Engineer: The target is a DUF1654 domain-containing protein from Pseudomonas: MASVAHKLVATMSPVQTLAARLQTIIRSQSAQGDRYAVIYKKPDEDQHHWDQIIAAIDDTEGVHVSIQSDGAARISWYLPETLRRPECARHSSKTDH

The starting design is an 82-residue minibinder: SRERVKRSLKERLEKAMERLIRRASRMSKEAGHRALDEFTAILKEEIIRAGGSEKLLEDLIKISMSTSLQFIRYYQAVKEAQ

Modelled complex:
Amino acid sequence: MASVAHKLVATMSPVQTLAARLQTIIRSQSAQGDRYAVIYKKPDEDQHHWDQIIAAIDDTEGVHVSIQSDGAARISWYLPETLRRPECARHSSKTDH
Amino acid sequence: SRERVKRSLKERLEKAMERLIRRASRMSKEAGHRALDEFTAILKEEIIRAGGSEKLLEDLIKISMSTSLQFIRYYQAVKEAQ
Repeated sequence: MASVAHKLVATMSPVQTLAARLQTIIRSQSAQGDRYAVIYKKPDEDQHHWDQIIAAIDDTEGVHVSIQSDGAARISWYLPETLRRPECARHSSKTDH
Repeated sequence: SRERVKRSLKERLEKAMERLIRRASRMSKEAGHRALDEFTAILKEEIIRAGGSEKLLEDLIKISMSTSLQFIRYYQAVKEAQ
């Protein structure tokens, strides 16, 4: 049983596993109600993957990450000001030379 | 072609987001299911497009995380406006 579980884990990349864990927490009813989540990196998670994903989250418009004194990442977000300004108006992909 | 894969993923996620915004005031349980299915399908394609490339997979996961948060922000904004 343990070897089968280990084999299944070995087929997922570590970065996929970390991303899935963060998505689960961020999508939780608690996090959505609060509009923030406080997440600790696990000892068995790669620091490089963590830093990359946290940086991507912090680079997201309307999202902020604050590193707490105990090392936790506090991820918070605020709602967009208006729904009538979709980014699709900036789809001038034909002119993104 | 790594940049082409990243750009294609961004465009597909953005189109999914635009559809959600346009329909958000009338969003049903079925629309929510379909939005979830769209993001799930895109993630599955990330694995295929990575083709075993760790670096490409990392890039696609970062894009997916960022878009998931944007989805949450806009969905909550639509529901609060109701």

How does it sit?

Analyst: All structures and binding effects here are computed, not measured, and may be mistaken. The binder lies mainly along its third helix. Its Ile61, Met65, Leu69 and Ile72 cover a largely hydrophobic stretch including target Val15, Ile26, Ile53, Ile57 and Trp77. Farther along, binder Arg73, Gln76 and Glu80 make polar contacts.

Engineer: The first trial edits the binder with Glu54Leu, Met65Tyr, Arg73His and Glu80Gln. What happens?

Analyst: Glu54 grazes target His49, and Met65 nestles against target Ala19, Gln23, Ile53 and Ile57. Arg73 hydrogen-bonds to the backbone of target Glu61 and Tyr78, while Glu80 forms a salt bridge with target Arg35. Predicted affinity decreases sharply. No reliable pose emerges, and no single edit can be blamed.

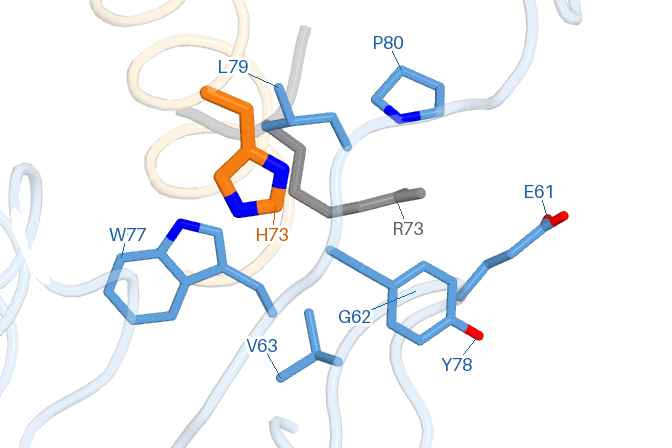
Arg73His overlaid on the earlier pose, with the old side chain gray, the new one orange and target residues, including Glu61 and Tyr78, blue. These views use one predicted model apiece and draw its polar contacts as dashes; the text counts only contacts that most of the models share.

Engineer: What about Ser64Thr, Ile72Thr, Tyr74Phe and Glu80Leu?

Analyst: Ser64 brushes target Gln23, Ile72 meets target Ile26, Arg27 and Trp77, Tyr74 rests on target Pro80, and Glu80 pairs with target Arg35. There is a large decrease in predicted affinity. The placement is uncertain, but losing hydrophobic packing and a salt bridge could explain it.

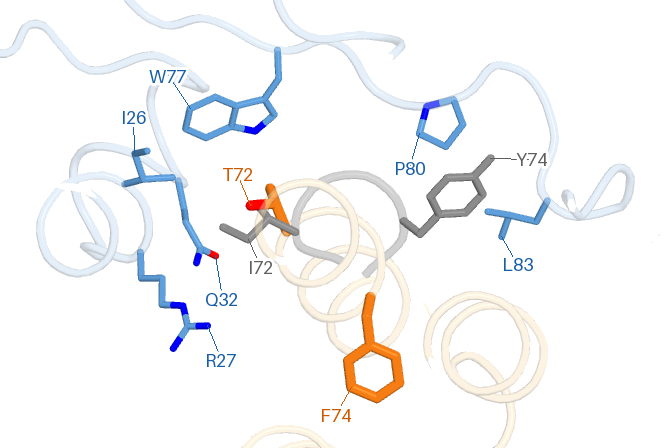
Ile72Thr and Tyr74Phe overlaid on the earlier pose, near target Ile26, Trp77 and Pro80.

Engineer: And Lys62Val with Arg73Phe?

Analyst: Lys62 lies against target Gln52 and Ala56. Besides its hydrogen bonds, Arg73 touches target Gly62, Trp77 and Pro80. Predicted affinity decreases greatly. Val62 retains target Gln52, while Phe73 meets target Gly62 and Tyr78 without hydrogen bonding. The binder shifts, pulling its Ile47 and Leu57 off the target, perhaps because an anchor is gone.

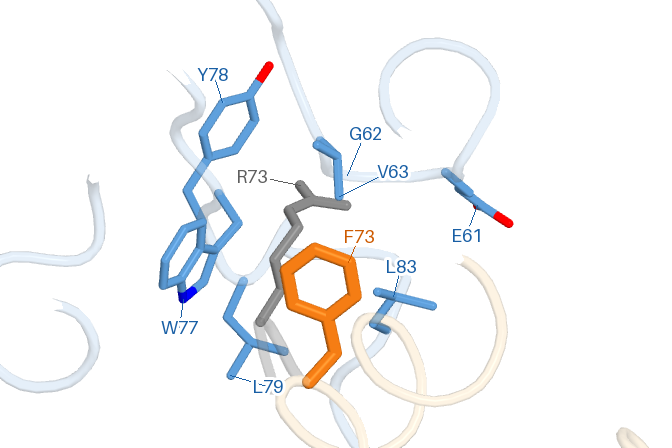
Arg73Phe beside target Gly62 and Tyr78.

Engineer: How do Met65Leu and Arg73Leu fare?

Analyst: Met65 sits by target Ile53 and Ile57, and Arg73 bridges two parts of the target backbone. Predicted affinity decreases steeply, leaving no dependable pose. Leucine's side chain cannot make that bridge, and its branching may fit position 65 poorly.

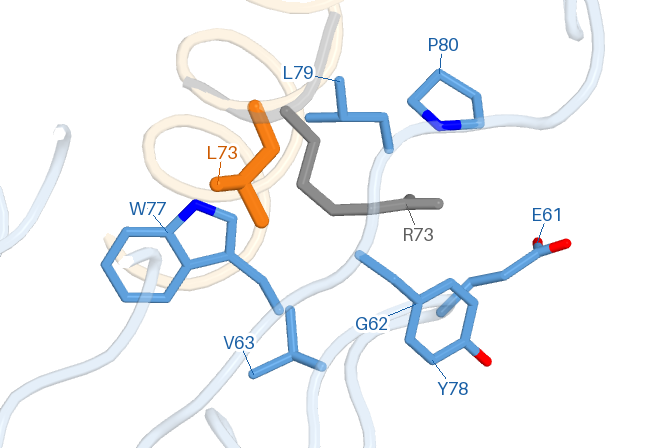
Arg73Leu overlaid on the earlier pose, near target Glu61 and Tyr78.

Engineer: What follows from Glu18Asp, Ile61Phe, Met65Arg and Arg73Lys?

Analyst: Glu18 has no lasting contact, Ile61 touches target Val15, Gln16 and Ile53, and Met65 and Arg73 hold the sites just described. The decrease in predicted affinity is large, and the pose is unresolved. Lysine preserves the charge at 73 but offers fewer hydrogen-bond donors, while Arg65 may put a charge on hydrophobic surface.

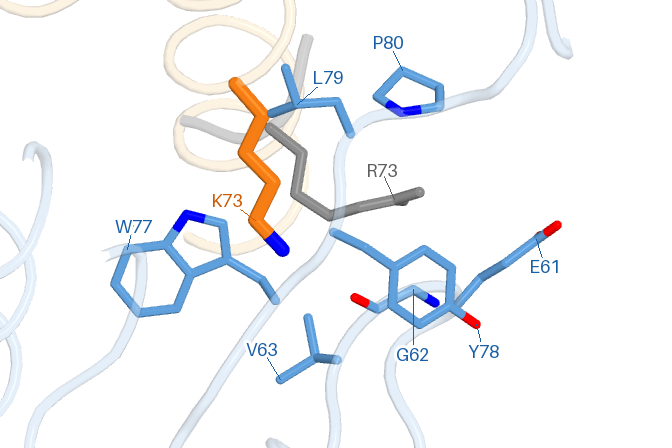
Arg73Lys overlaid on the earlier pose, near target Glu61 and Trp77.

Engineer: And Ser64Ala alone?

Analyst: Ser64 only skims target Gln23. Predicted affinity is essentially unchanged. Alanine skims it too, and binder Ala77 gains contact with target Leu83. The hydroxyl seems dispensable, but the start remains the best design so far.

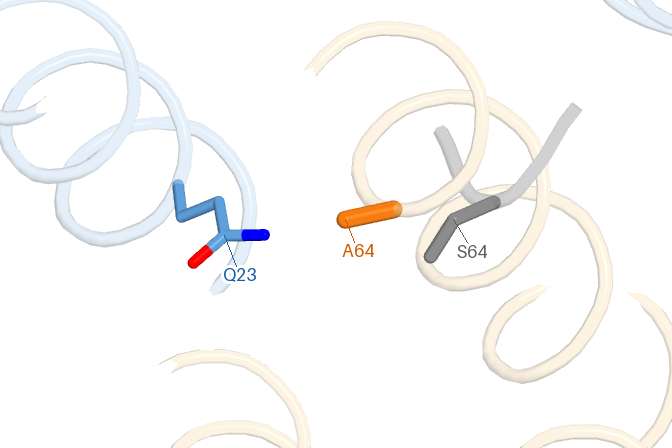
Ser64Ala beside target Gln23.

Engineer: What of Ser64Asn, Tyr74Val, Gln76Leu and Glu80Trp?

Analyst: Ser64, Tyr74 and Glu80 meet target Gln23, Pro80 and Arg35, respectively. Gln76 hydrogen-bonds to target Trp77 and the backbone of target Gln32. Predicted affinity decreases markedly. No convincing pose remains, possibly because the hydrophobic replacements at 76 and 80 cannot sustain those polar links.

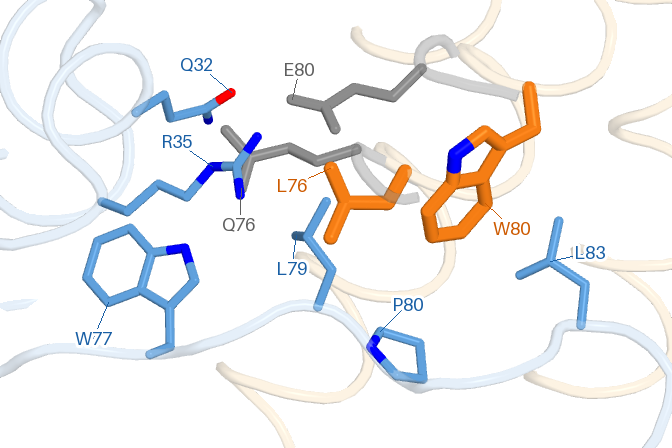
Gln76Leu and Glu80Trp overlaid on the earlier pose, near target Gln32, Arg35 and Trp77.

Engineer: How about Leu57Phe with Arg73Gly?

Analyst: Binder Leu57 leans on target Val15 and Gln16, and Arg73 grips the target backbone. The pair greatly decreases predicted affinity, with no trustworthy placement. Glycine removes the gripping side chain and may loosen the helix, though phenylalanine could also contribute.

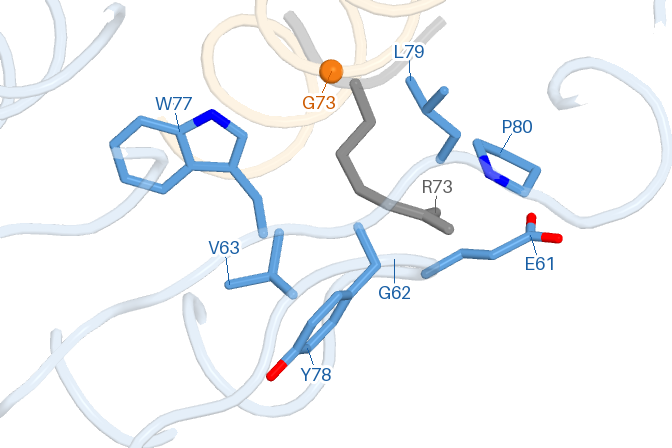
Arg73Gly near target Glu61 and Tyr78.

Engineer: And Leu57Ile, Leu69Phe, Arg73Val and Tyr74Leu?

Analyst: Leu69 fits among target Ile26, Ile57, Val63 and Trp77, and the other three have their starting contacts. Predicted affinity decreases heavily. The pose is unclear, but crowding at 69 could compound the loss of hydrogen bonds at 73.

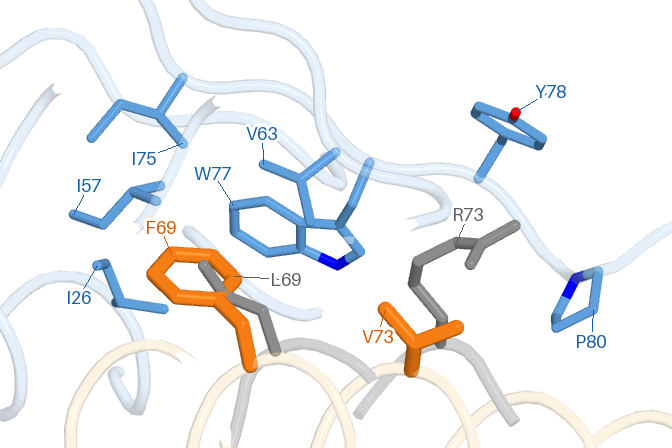
Leu69Phe and Arg73Val among target Ile26, Val63 and Trp77.

Engineer: What do His33Arg and Ala41Glu do?

Analyst: Both positions lie in the binder's second helix, without persistent target contacts. Predicted affinity increases, making this the best design so far. Arg33 approaches the like-charged target Arg27, Glu41 finds no stable partner, and binder Ser68 loses its hydrogen bond to target Gln23. These contacts do not explain the gain.

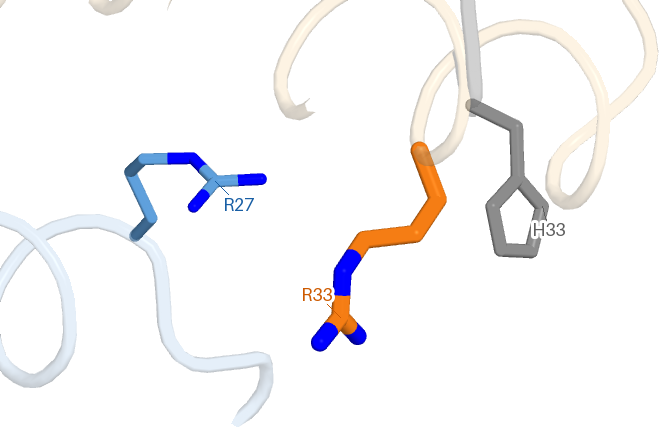
His33Arg near target Arg27, with the old binder overlaid on the new pose.

Engineer: Carrying both forward, what does Arg73Asn do?

Analyst: Arg73 still bonds to the backbone of target Glu61 and Tyr78. This edit alone sharply decreases predicted affinity, and no clear pose survives. Asparagine is polar but probably too short to span those partners.

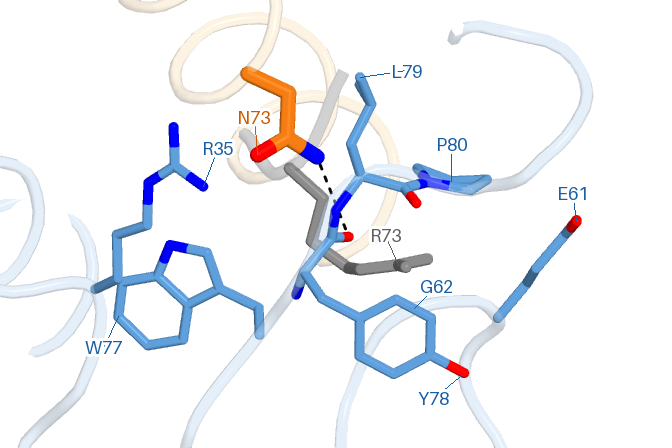
Arg73Asn near target Glu61, Trp77 and Tyr78.

Engineer: And Lys44Val, Ile47Val, Ile61Thr and Ser64Ala?

Analyst: Lys44 has no regular partner, Ile47 touches target Gln16, Ile61 covers target Val15, Gln16, Ala19 and Ile53, and Ser64 grazes target Gln23. There is an increase in predicted affinity, so all four carry forward. Val44, Val47 and Ala64 behave much like their predecessors, while Thr61 keeps only target Val15. Binder Gln76 gains a hydrogen bond to target Gln32, which may help, but no one edit can take credit.

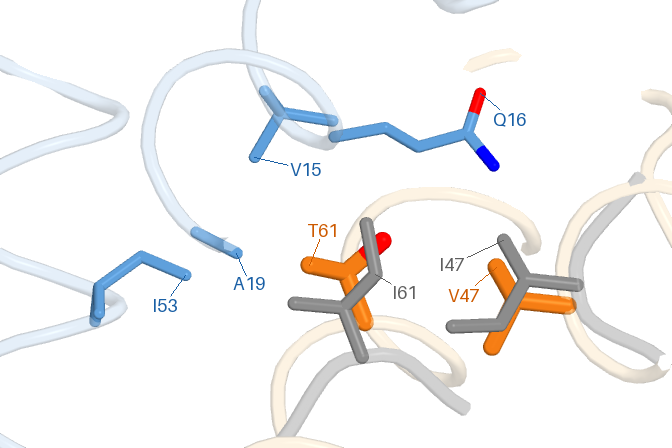
Ile61Thr and Ile47Val beside target Val15 and Gln16.

Engineer: What about Met17Leu, Arg33Gln, Leu57Phe and Gln70Arg?

Analyst: Met17 makes no sustained contact, Arg33 brushes target Arg27, Leu57 covers target Val15 and Gln16, and Gln70 meets target Thr60. Predicted affinity decreases substantially. Phe57 merely grazes target Ser13, and Arg70 only skims target Thr60. Binder Met65 loses contact with target Leu22, and Gln76 loses its added bond. A poorly fitting ring at 57 is one possible cause.

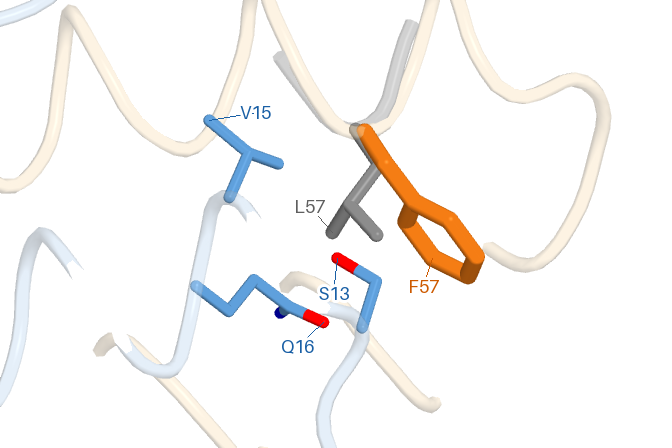
Leu57Phe near target Ser13, Val15 and Gln16.

Engineer: How does Arg73His fare by itself?

Analyst: Arg73 links target Glu61 and Tyr78 while lying against target Trp77. Predicted affinity shows a large decrease, with no settled pose. Histidine can hydrogen-bond, but likely lacks the reach.

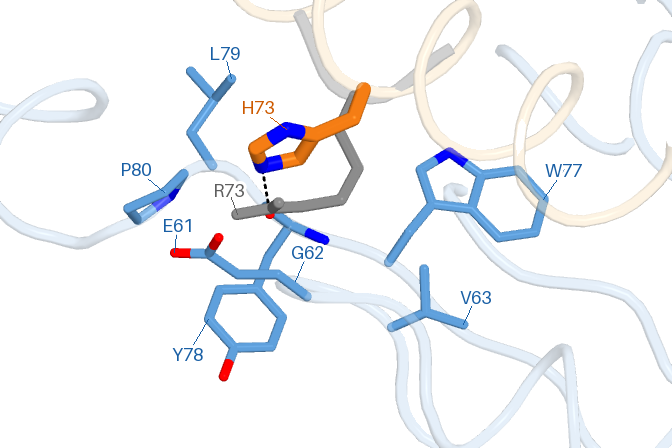
Arg73His near target Glu61, Trp77 and Tyr78.

Engineer: And Arg73Phe by itself?

Analyst: It replaces the same combination of backbone bonds and packing. Predicted affinity decreases steeply, and the placement is unreliable. An aromatic surface apparently cannot stand in for arginine's hydrogen-bonding tip.

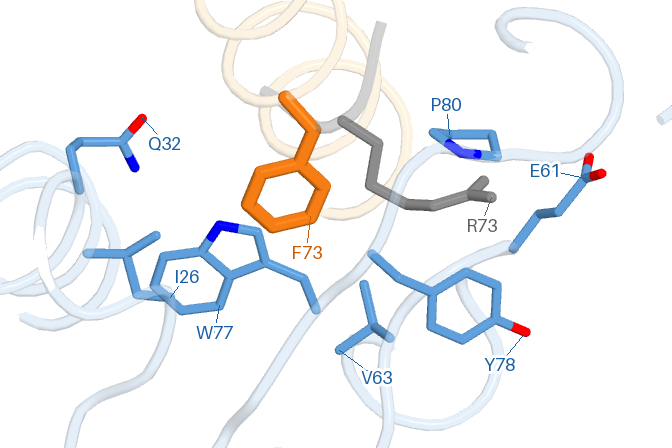
Arg73Phe near target Val63, Trp77 and Tyr78.

Engineer: What comes of Lys62Arg, Met65Ser, Arg73Ile and Glu80Gly?

Analyst: Lys62 touches target Gln52 and Ala56, Met65 fills the hydrophobic patch, Arg73 holds the target backbone, and Glu80 pairs with target Arg35. Together the edits greatly decrease predicted affinity. The binder sits differently: Ile73 occupies Met65's former patch, Ser65 bonds to target Trp77, Arg62 meets target Gln32, and Gly80 brushes target Val15. Removing several anchors probably undoes the original alignment.

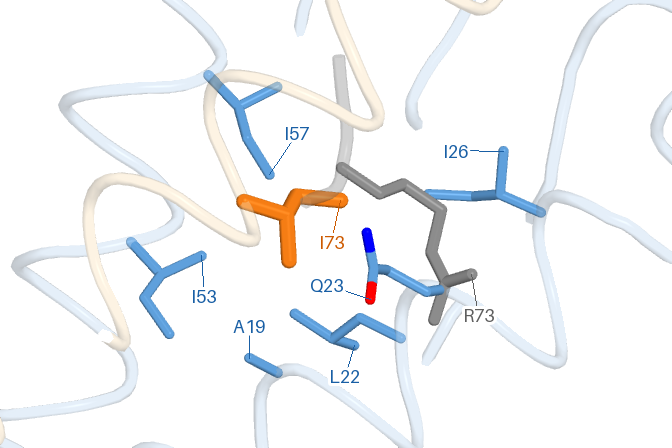
Arg73Ile near target Ala19, Leu22 and Ile57, with the old binder overlaid on the new pose.

Engineer: And Thr40Ala?

Analyst: Thr40, in the binder's second helix, hydrogen-bonds to target Arg27. Predicted affinity increases, and this becomes the best design so far. Ala40 rests against that arginine instead. An exposed hydrogen bond may be worth little, and alanine may steady the helix or leave the arginine more room.

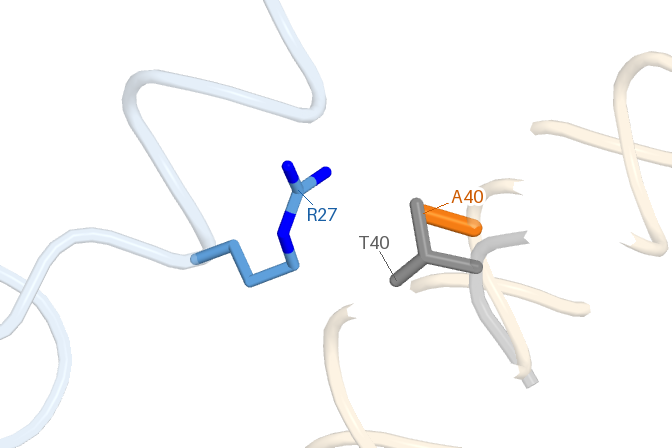
Thr40Ala beside target Arg27.

Engineer: What does Gln70Lys do?

Analyst: Gln70 lies against target Thr60. Predicted affinity holds about level, so the edit is not kept. Lys70 has no consistent target contact, suggesting the old one contributes little.

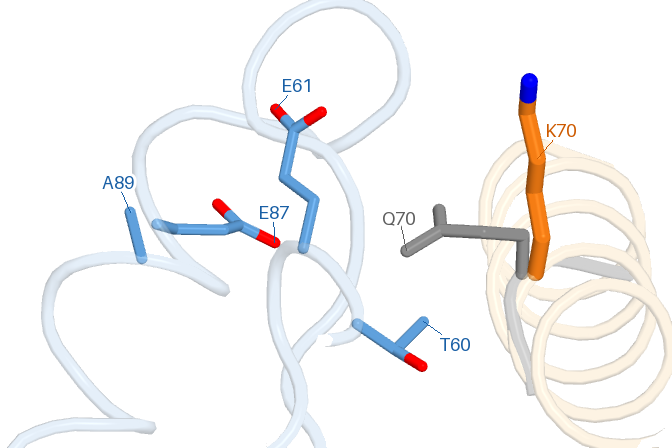
Gln70Lys near target Thr60 and Glu61.

Engineer: Which design is best overall?

Analyst: The one carrying His33Arg, Thr40Ala, Ala41Glu, Lys44Val, Ile47Val, Ile61Thr and Ser64Ala, with a large increase in predicted affinity over the start: SRERVKRSLKERLEKAMERLIRRASRMSKEAGRRALDEFAEILVEEVIRAGGSEKLLEDLTKIAMSTSLQFIRYYQAVKEAQ

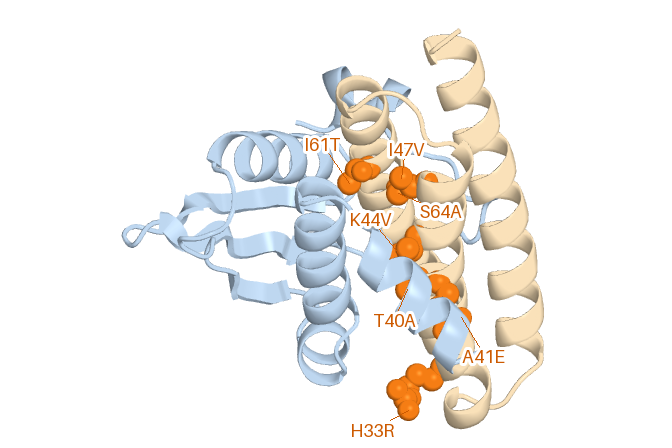
The final complex, with the target pale blue, the binder pale orange and side chains differing from the start as orange spheres.

Engineer: So what does this target want from a binder?

Analyst: The predictions most clearly favor arginine at binder position 73, reaching the backbone of target Glu61 and Tyr78. Asparagine, histidine and phenylalanine are each costly there. They also favor hydrophobic Leu57, Met65, Leu69 and Ile72 along the third helix, followed by Gln76 bonding to target Gln32 and Trp77, and acidic Glu80 facing target Arg35, although that evidence comes from combined edits.

On the binder's second helix, alanine is preferred to threonine at 40. In the final model it joins Leu36 and the salt-bridging Asp37 around target Arg27, while binder Val44 meets target Leu8 and Met12. Binder positions 64 and 70 tolerate alanine and lysine, respectively. The predictions argue against replacing Arg73 and, more tentatively, against putting bulky rings or charges into the hydrophobic stretch or stripping the polar groups from 76 and 80.